Fitting an antibody to a helix and strand of pullulanase

How does an antibody grip a surface that is both greasy and acidic? This site on pullulanase from Bacillales, possibly a single domain of the protein, sets a strand beside a helix and mixes nonpolar side chains with carboxylates. Covering the nonpolar groups releases water favorably, but any polar group buried along with them needs a new partner.

The target sequence: MIKITEFTVEKINDPFGILTGDRYEYMLELDVPEDDELYTETGVSVKVIFRVEDGNRGIVKYDLMDKATSQPMDFELEDDEYAAIESFCLSNLPEEA

The starting antibody Fv: VH: QVQLQQPGAELVKPGASVKLSCKASGYTSTLAAFHWVKQRPGRGLEWIGRINLNNGNTAYNEKFKSKATLTVDKPSSTAYMALSSLTSADSAVYYCAREDMPGFNGIEYWGQGTTLTVSS VL: QAVVTQESALTTSPGETVTLTCRSSTGAVTKYHFANWVQEKPDHLFTGLIGGFGNRIPGVPARFSGSLIGDKAALTITGGQTEDEAIYFCALRYDTVWVFGGGTKLTVL

Predicted complex (target, then binder):
Amino acid sequence: MIKITEFTVEKINDPFGILTGDRYEYMLELDVPEDDELYTETGVSVKVIFRVEDGNRGIVKYDLMDKATSQPMDFELEDDEYAAIESFCLSNLPEEA
Amino acid sequence: QVQLQQPGAELVKPGASVKLSCKASGYTSTLAAFHWVKQRPGRGLEWIGRINLNNGNTAYNEKFKSKATLTVDKPSSTAYMALSSLTSADSAVYYCAREDMPGFNGIEYWGQGTTLTVSS
Amino acid sequence: QAVVTQESALTTSPGETVTLTCRSSTGAVTKYHFANWVQEKPDHLFTGLIGGFGNRIPGVPARFSGSLIGDKAALTITGGQTEDEAIYFCALRYDTVWVFGGGTKLTVL
């Protein structure tokens, strides 16, 4: 199973009111086992756009990237990995000021 | 290797408040969360709530929202639970537990519990 | 309000395989309920066994495994030992809150 070792989260500004609900950008750093197909020597980052809307919360979009180069990786998260990342994002939203 | 230290017992009077502590040691991550659980004889386990060490984000069992307040002190890796307006129904053993595995969302490591007695 | 249901008691023998189950009142238990399993031994000694996705907590013997079987979460003890006599609780997560089952008392004879 993958591990999240570090993260940042930032609420996405929507000054023109185009989006419904709130959006958050997560940058996740992953520690991936060497026998996993996602493994790289330099590490993996995941950028997640997470939506919070009344009755509708979840991942809108994610991008897998090589941590060192920021180059996109042409892989998809497995179902358990996706569920784990979605759960992490739900559990770590910033408190409203 | 994660260890959670809780006081063994607290004795308080009805109507008072108490603040229970849970100090973690042996951890290497700031992503941890602390869970609080109530156990009364014959009543099983009741989950009270969770607080994240890194940002103070909380979730509560609705039953306990007016009773319990969770806080953390990040530098000391200590979680606190304040219980207010105490009655005899609040007499129980209170456990803290820690979730240390990012992406797992589990209640992994348990303290020994604090026995709270509310008595006139 | 979700209710989490476990067998009240089960009996097994040393060397046997036993499976404890955990049912949700809301429907099938899925990976999104993040089923956890916790062992209580005498004098209120609680030890986490299985975290979400069936992950065994470090230091837990390999004979303990967690899975989803049909509509339920399951804890399987393969080749049970006398020291496994304990009360076993499951916990399921609903959105951001957790609900414990009533616990299963496992007797090893």

All structures and binding effects here are computed rather than measured. Residues are numbered sequentially along each chain, not by an antibody scheme. Each round mutates the best design so far, the incumbent, and is compared with it.

The first round tries light-chain Y32F, and the bottom line is poorer predicted binding. The mutation removes the hydroxyl from a tyrosine in CDR-L1. Neither the starting design nor the variant can be placed reliably on the target, so contacts cannot explain the loss. Tyr32 stays.

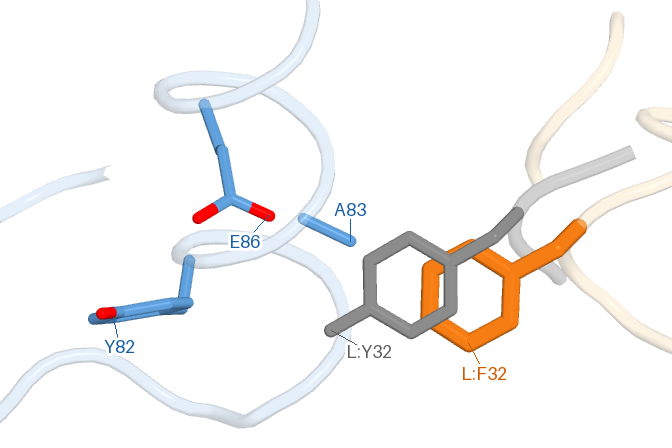
Light-chain Y32F near target Tyr82, Ala83 and Glu86, with the old side chain gray, the new one orange and target residues blue. Here and below, any dashes link polar atoms that lie close in one sampled model; the discussion ignores those that don't recur across predictions.

Computed for light-chain N55Y, in CDR-L2: essentially unaltered binding. The asparagine's contacts are unknown because the incumbent's placement is uncertain, and the larger tyrosine finds no lasting partner on the target. The starting design remains the incumbent.

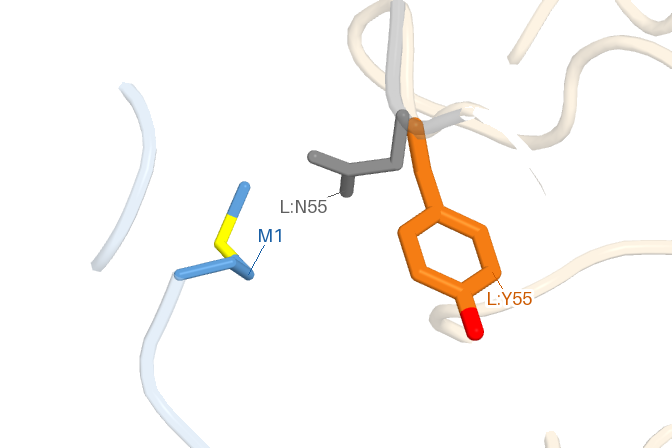
Light-chain N55Y with target Met1.

Heavy-chain P102S, in CDR-H3, gives a variant predicted to bind far more strongly than the incumbent. Where the proline design had no dependable pose, Ser102 rests against target Lys3 and hydrogen-bonds to the backbone of target Ile4 through both its own backbone and its hydroxyl. Proline has neither an amide hydrogen nor a hydroxyl, so serine probably lets the loop pair with the strand's edge in a way proline cannot. P102S is carried forward.

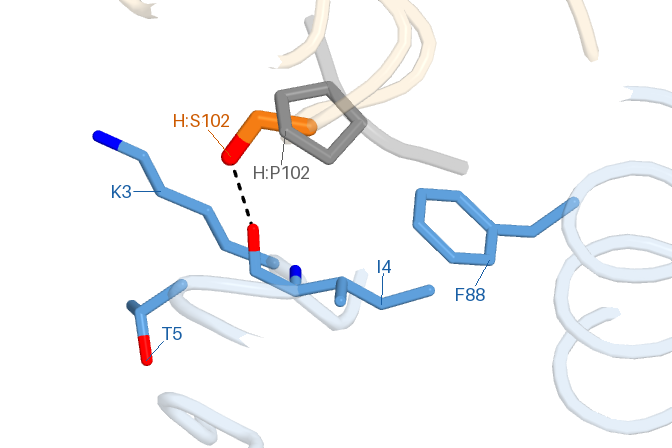
Heavy-chain P102S with target Lys3, Ile4, Thr5 and Phe88.

With heavy-chain R50K, in CDR-H2, predicted binding roughly holds. Arg50 only grazes target Ser91, and lysine keeps the charge without making a consistent contact. Light-chain Thr96 also slips off target Leu90, apparently at little cost. Arg50 is retained.

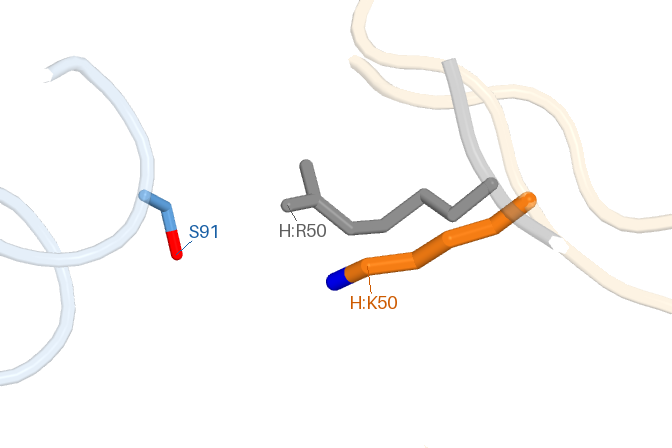
Heavy-chain R50K with target Ser91.

The bottom line on heavy-chain N52D, also in CDR-H2, is poorer predicted binding. Asn52 hydrogen-bonds to target Asn92 and the backbone of Ser91, whereas aspartate merely brushes Asn92. The shapes are similar, but aspartate cannot donate a hydrogen bond, which is the likely trouble. Contacts shift elsewhere too: light-chain Tyr32 picks up target Glu86, while light-chain Lys31 loses its salt bridge to target Asp80. Asn52 stays.

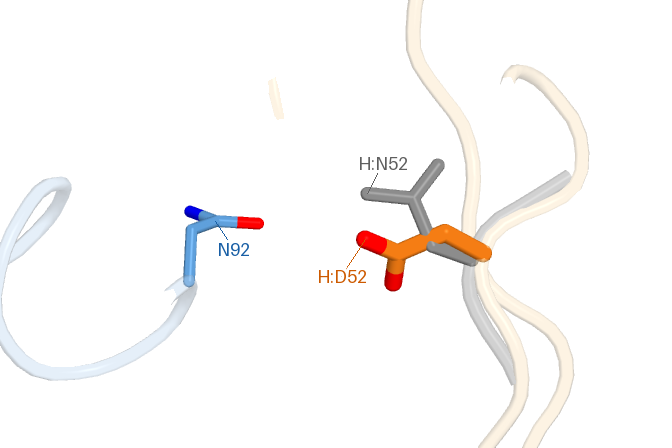
Heavy-chain N52D with target Asn92, the old binder laid onto the new pose.

Computed for heavy-chain L31P, T58I and F104G together: much weaker binding. Leu31 in CDR-H1 lies against target Ile4, Thr5, Phe7 and Phe88, of which proline keeps only Phe88. Phe104 in CDR-H3 covers target Ile4, Ala84 and Phe88, while glycine just skims Met1. In CDR-H2, isoleucine loses Thr58's faint contact with target Glu95. Uncovering the nonpolar patch between strand and helix probably explains the drop, though no single mutation can be blamed. None is kept.

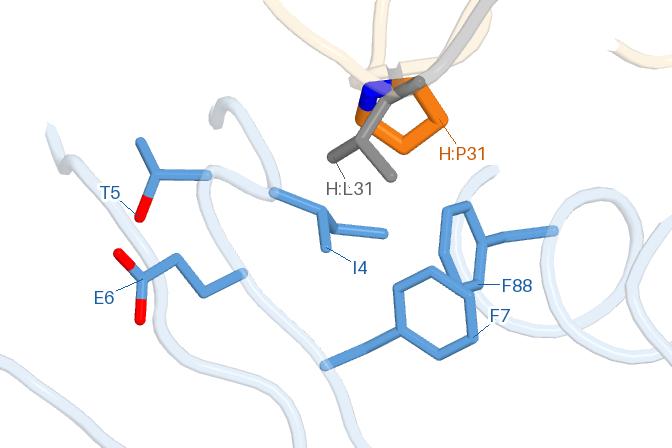
Heavy-chain L31P with target Ile4, Thr5, Glu6, Phe7 and Phe88.

The variant carrying light-chain K31S, F34A and D95T is predicted to bind far less strongly than the incumbent. In CDR-L1, Lys31 forms a salt bridge with target Asp80 and leans on Ala83, while Phe34 grazes target Ser87. Asp95 in CDR-L3 scarcely reaches target Leu90. The variant has no reliable pose, so its contacts are unknown, and removal of the salt bridge is only one plausible cause. The incumbent stands.

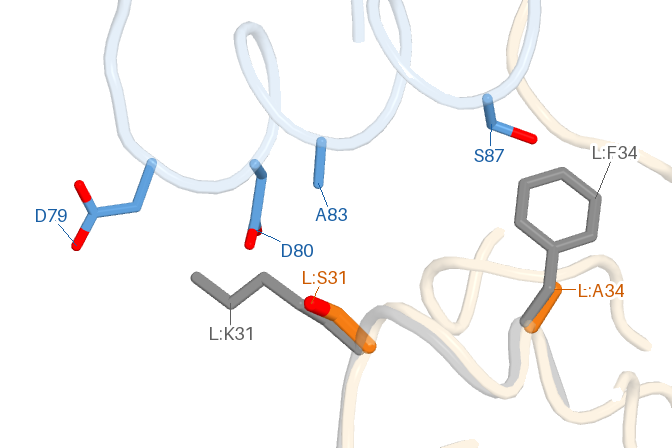
Light-chain K31S and F34A with target Asp79, Asp80, Ala83 and Ser87, the variant laid onto the earlier design's pose.

With light-chain K31R, predicted binding improves. Lysine pairs with target Asp80 alone, but arginine bridges to both Asp79 and Asp80 while still resting on Ala83. Its broad guanidinium group seems better suited to the neighboring carboxylates at the start of the helix. The gain comes even though heavy-chain Asn55 loses a hydrogen bond to target Asn92 and heavy-chain Met101 eases off target Phe88. K31R joins the incumbent.

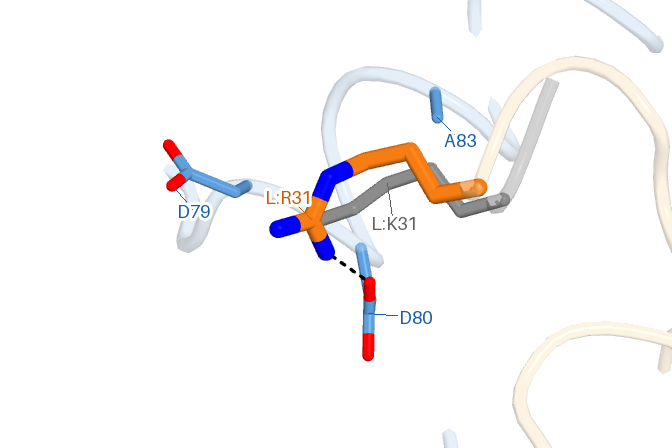
Light-chain K31R with target Asp79, Asp80 and Ala83.

For heavy-chain F104P, the bottom line is poorer modelled binding. The phenyl ring spans target Ile4, Ala84 and Phe88, whereas proline reaches only Met1. Nearby, heavy-chain Ser102 loses its contact with target Lys3 and its side-chain hydrogen bond to Ile4. Proline probably both exposes the nonpolar patch and disturbs the loop's fit to the strand. Phe104 stays.

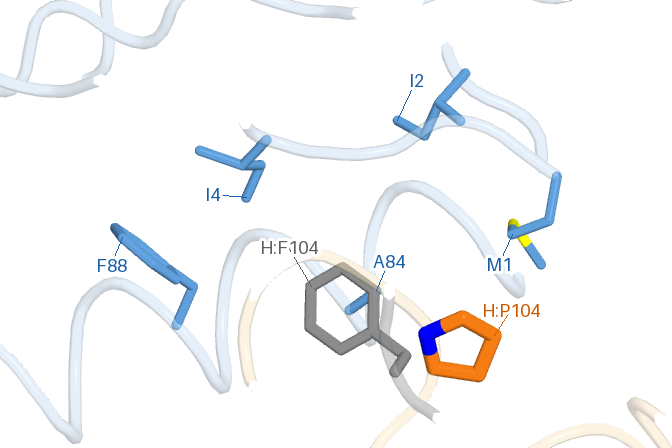
Heavy-chain F104P with target Met1, Ile4, Ala84 and Phe88.

Computed for heavy-chain N54R and M101L with light-chain T96V: tighter binding. In CDR-H2, Asn54 hardly meets target Phe7, but arginine lies against it, hydrogen-bonds to its backbone and forms a salt bridge with target Glu6. In CDR-H3, leucine turns Met101's glancing contacts with target Phe88 and Ser91 into firm packing. In CDR-L3, valine settles on target Leu90, where Thr96 had no persistent contact.

Heavy-chain Asn55 and Asn57 also gain hydrogen bonds to the target backbone. Each mutation makes chemical sense, but their contributions cannot be separated, and all three are carried forward.

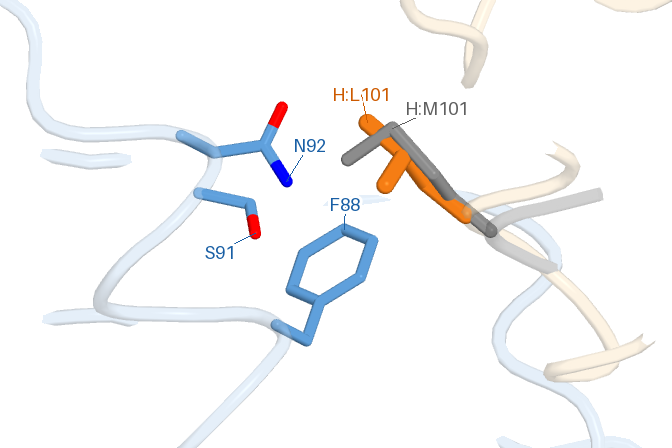
Heavy-chain M101L with target Phe88, Ser91 and Asn92.

Light-chain F53Y, in CDR-L2, yields a variant expected to bind less strongly than the incumbent. Phe53 sits against target Met1, Asp80, Ala83 and Ala84, and tyrosine keeps all of these except Ala83. The added hydroxyl gains no hydrogen bond to the target, so it may be shedding water without compensation. Phe53 is retained.

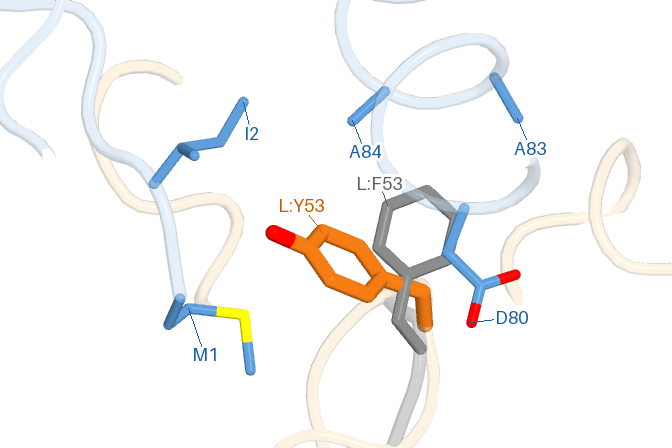
Light-chain F53Y with target Met1, Asp80, Ala83 and Ala84.

With heavy-chain T58S, computed binding stays about level. Thr58 only brushes target Glu96, and serine, a methyl group smaller, makes no regular contact. Heavy-chain Arg54 loses its hydrogen bond to the backbone of target Phe7 without an evident penalty. The incumbent is unchanged.

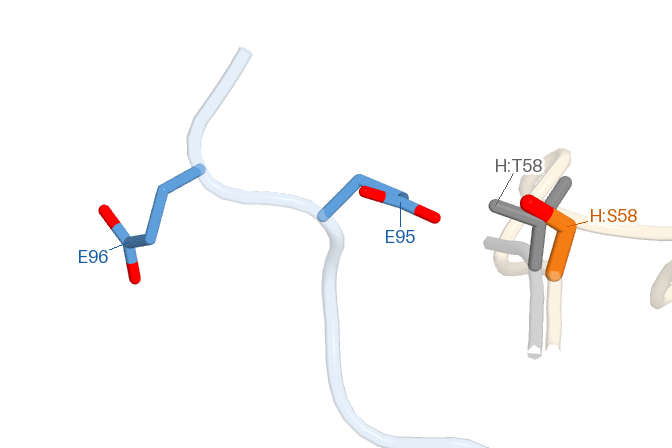
Heavy-chain T58S with target Glu95 and Glu96.

The bottom line on heavy-chain N57V, in CDR-H2, is improved predicted binding. Asn57 hydrogen-bonds to the backbone of target Leu93, Glu95 and Glu96 and rests on Glu96. Valine gives up those bonds and instead lies along Pro94, Glu95 and Glu96, while heavy-chain Asn55 loses its bond to target Asn92. Hydrogen bonds to an exposed tail compete with water, so a snug nonpolar contact may be worth more here. N57V is kept.

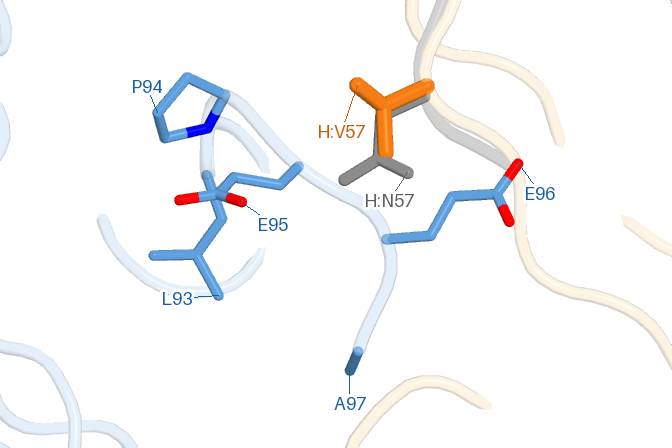
Heavy-chain N57V with target Leu93, Pro94, Glu95 and Glu96.

Computed for heavy-chain T58Y: weaker binding. In the current incumbent, Thr58 hydrogen-bonds to target Glu96, whereas tyrosine only skims Glu95 and Glu96. Heavy-chain Asn55, Val57 and Leu101 also lose contacts with target Leu93, Glu95 and Ser91, respectively. Since serine was tolerated earlier, the ring's bulk may be unsettling its neighbors. Thr58 stays.

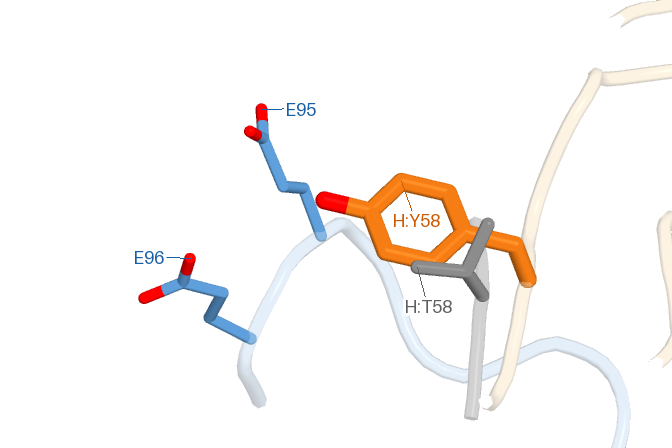
Heavy-chain T58Y with target Glu95 and Glu96.

The variant combining heavy-chain L31Y and S102D with light-chain F53S is predicted to bind far less strongly than the incumbent. Tyr31 keeps leucine's contacts with target Phe7 and Phe88 but loses Thr5. Asp102 presses against target Lys3 and Ile4 and preserves the backbone pairing, yet lacks serine's side-chain hydrogen bond. Ser53 abandons the whole patch that phenylalanine covered, and heavy-chain Arg54 loses its polar links to target Glu6 and Phe7. The damage could come from any or all of these mutations, and none is kept.

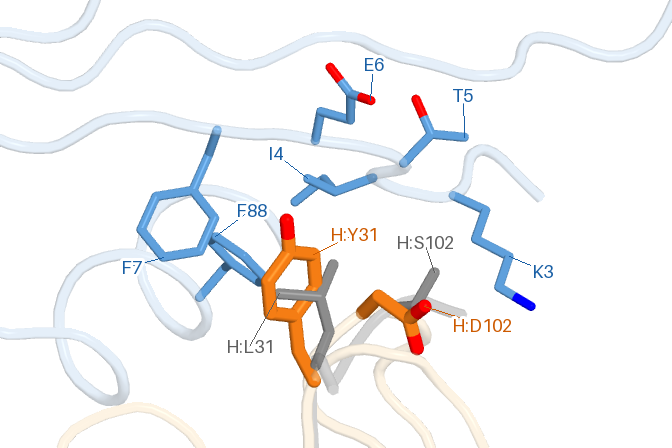
Heavy-chain L31Y and S102D with target Lys3 through Phe7 and Phe88.

With light-chain F53L, predicted binding is about the same. Leucine keeps target Met1, Asp80 and Ala84 but lets go of Ala83, as does light-chain Phe34. Tyrosine at position 53 touched the same residues and fared worse, so losing Ala83 is unlikely to explain that result. Nonpolar character seems to matter more here than an aromatic ring. The incumbent keeps Phe53.

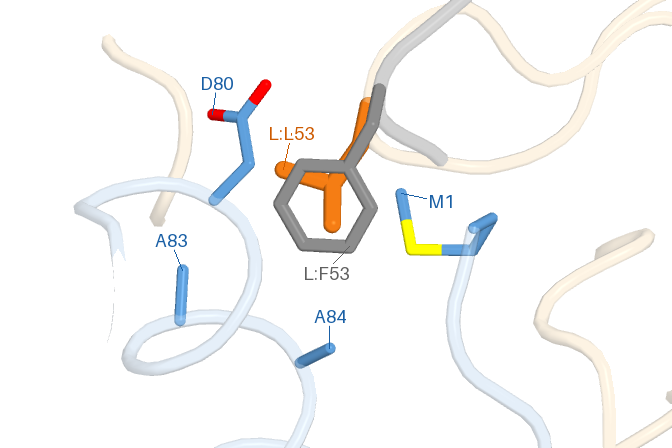
Light-chain F53L with target Met1, Asp80, Ala83 and Ala84.

The best design overall carries heavy-chain N54R, N57V, M101L and P102S with light-chain K31R and T96V. It is predicted to bind far better than the start, and its interface is modelled with confidence.

Its sequence: VH: QVQLQQPGAELVKPGASVKLSCKASGYTSTLAAFHWVKQRPGRGLEWIGRINLRNGVTAYNEKFKSKATLTVDKPSSTAYMALSSLTSADSAVYYCAREDLSGFNGIEYWGQGTTLTVSS VL: QAVVTQESALTTSPGETVTLTCRSSTGAVTRYHFANWVQEKPDHLFTGLIGGFGNRIPGVPARFSGSLIGDKAALTITGGQTEDEAIYFCALRYDVVWVFGGGTKLTVL

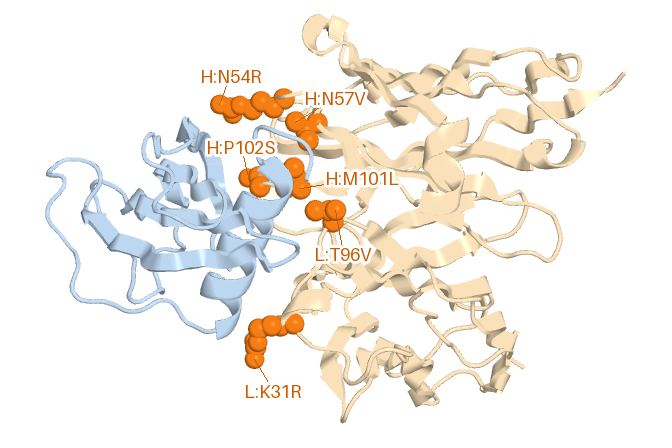
The whole final complex, with the target pale blue, the binder pale orange and side chains that differ from the start as orange spheres.

Along the target's strand, the predictions favor a small residue that can hydrogen-bond to the backbone of Ile4, as heavy-chain Ser102 does. Between strand and helix, they favor substantial nonpolar side chains, with heavy-chain Phe104 and Leu31 around target Phe88. Farther along the helix, heavy-chain Leu101 meets target Ser91 and light-chain Val96 meets target Leu90. Of these nonpolar residues, only Phe104 was tested alone.

Near the target's acids, the predictions favor arginine at light-chain 31, facing Asp79 and Asp80, and less certainly at heavy-chain 54, facing Glu6. They also favor phenylalanine or leucine at light-chain 53, a hydrogen-bond donor such as asparagine at heavy-chain 52, and valine at heavy-chain 57 against the target's tail, with a small hydroxyl side chain beside it at 58. The choices to avoid are proline at heavy-chain 102 or 104, aspartate at heavy-chain 52, and tyrosine at heavy-chain 58 or light-chain 53.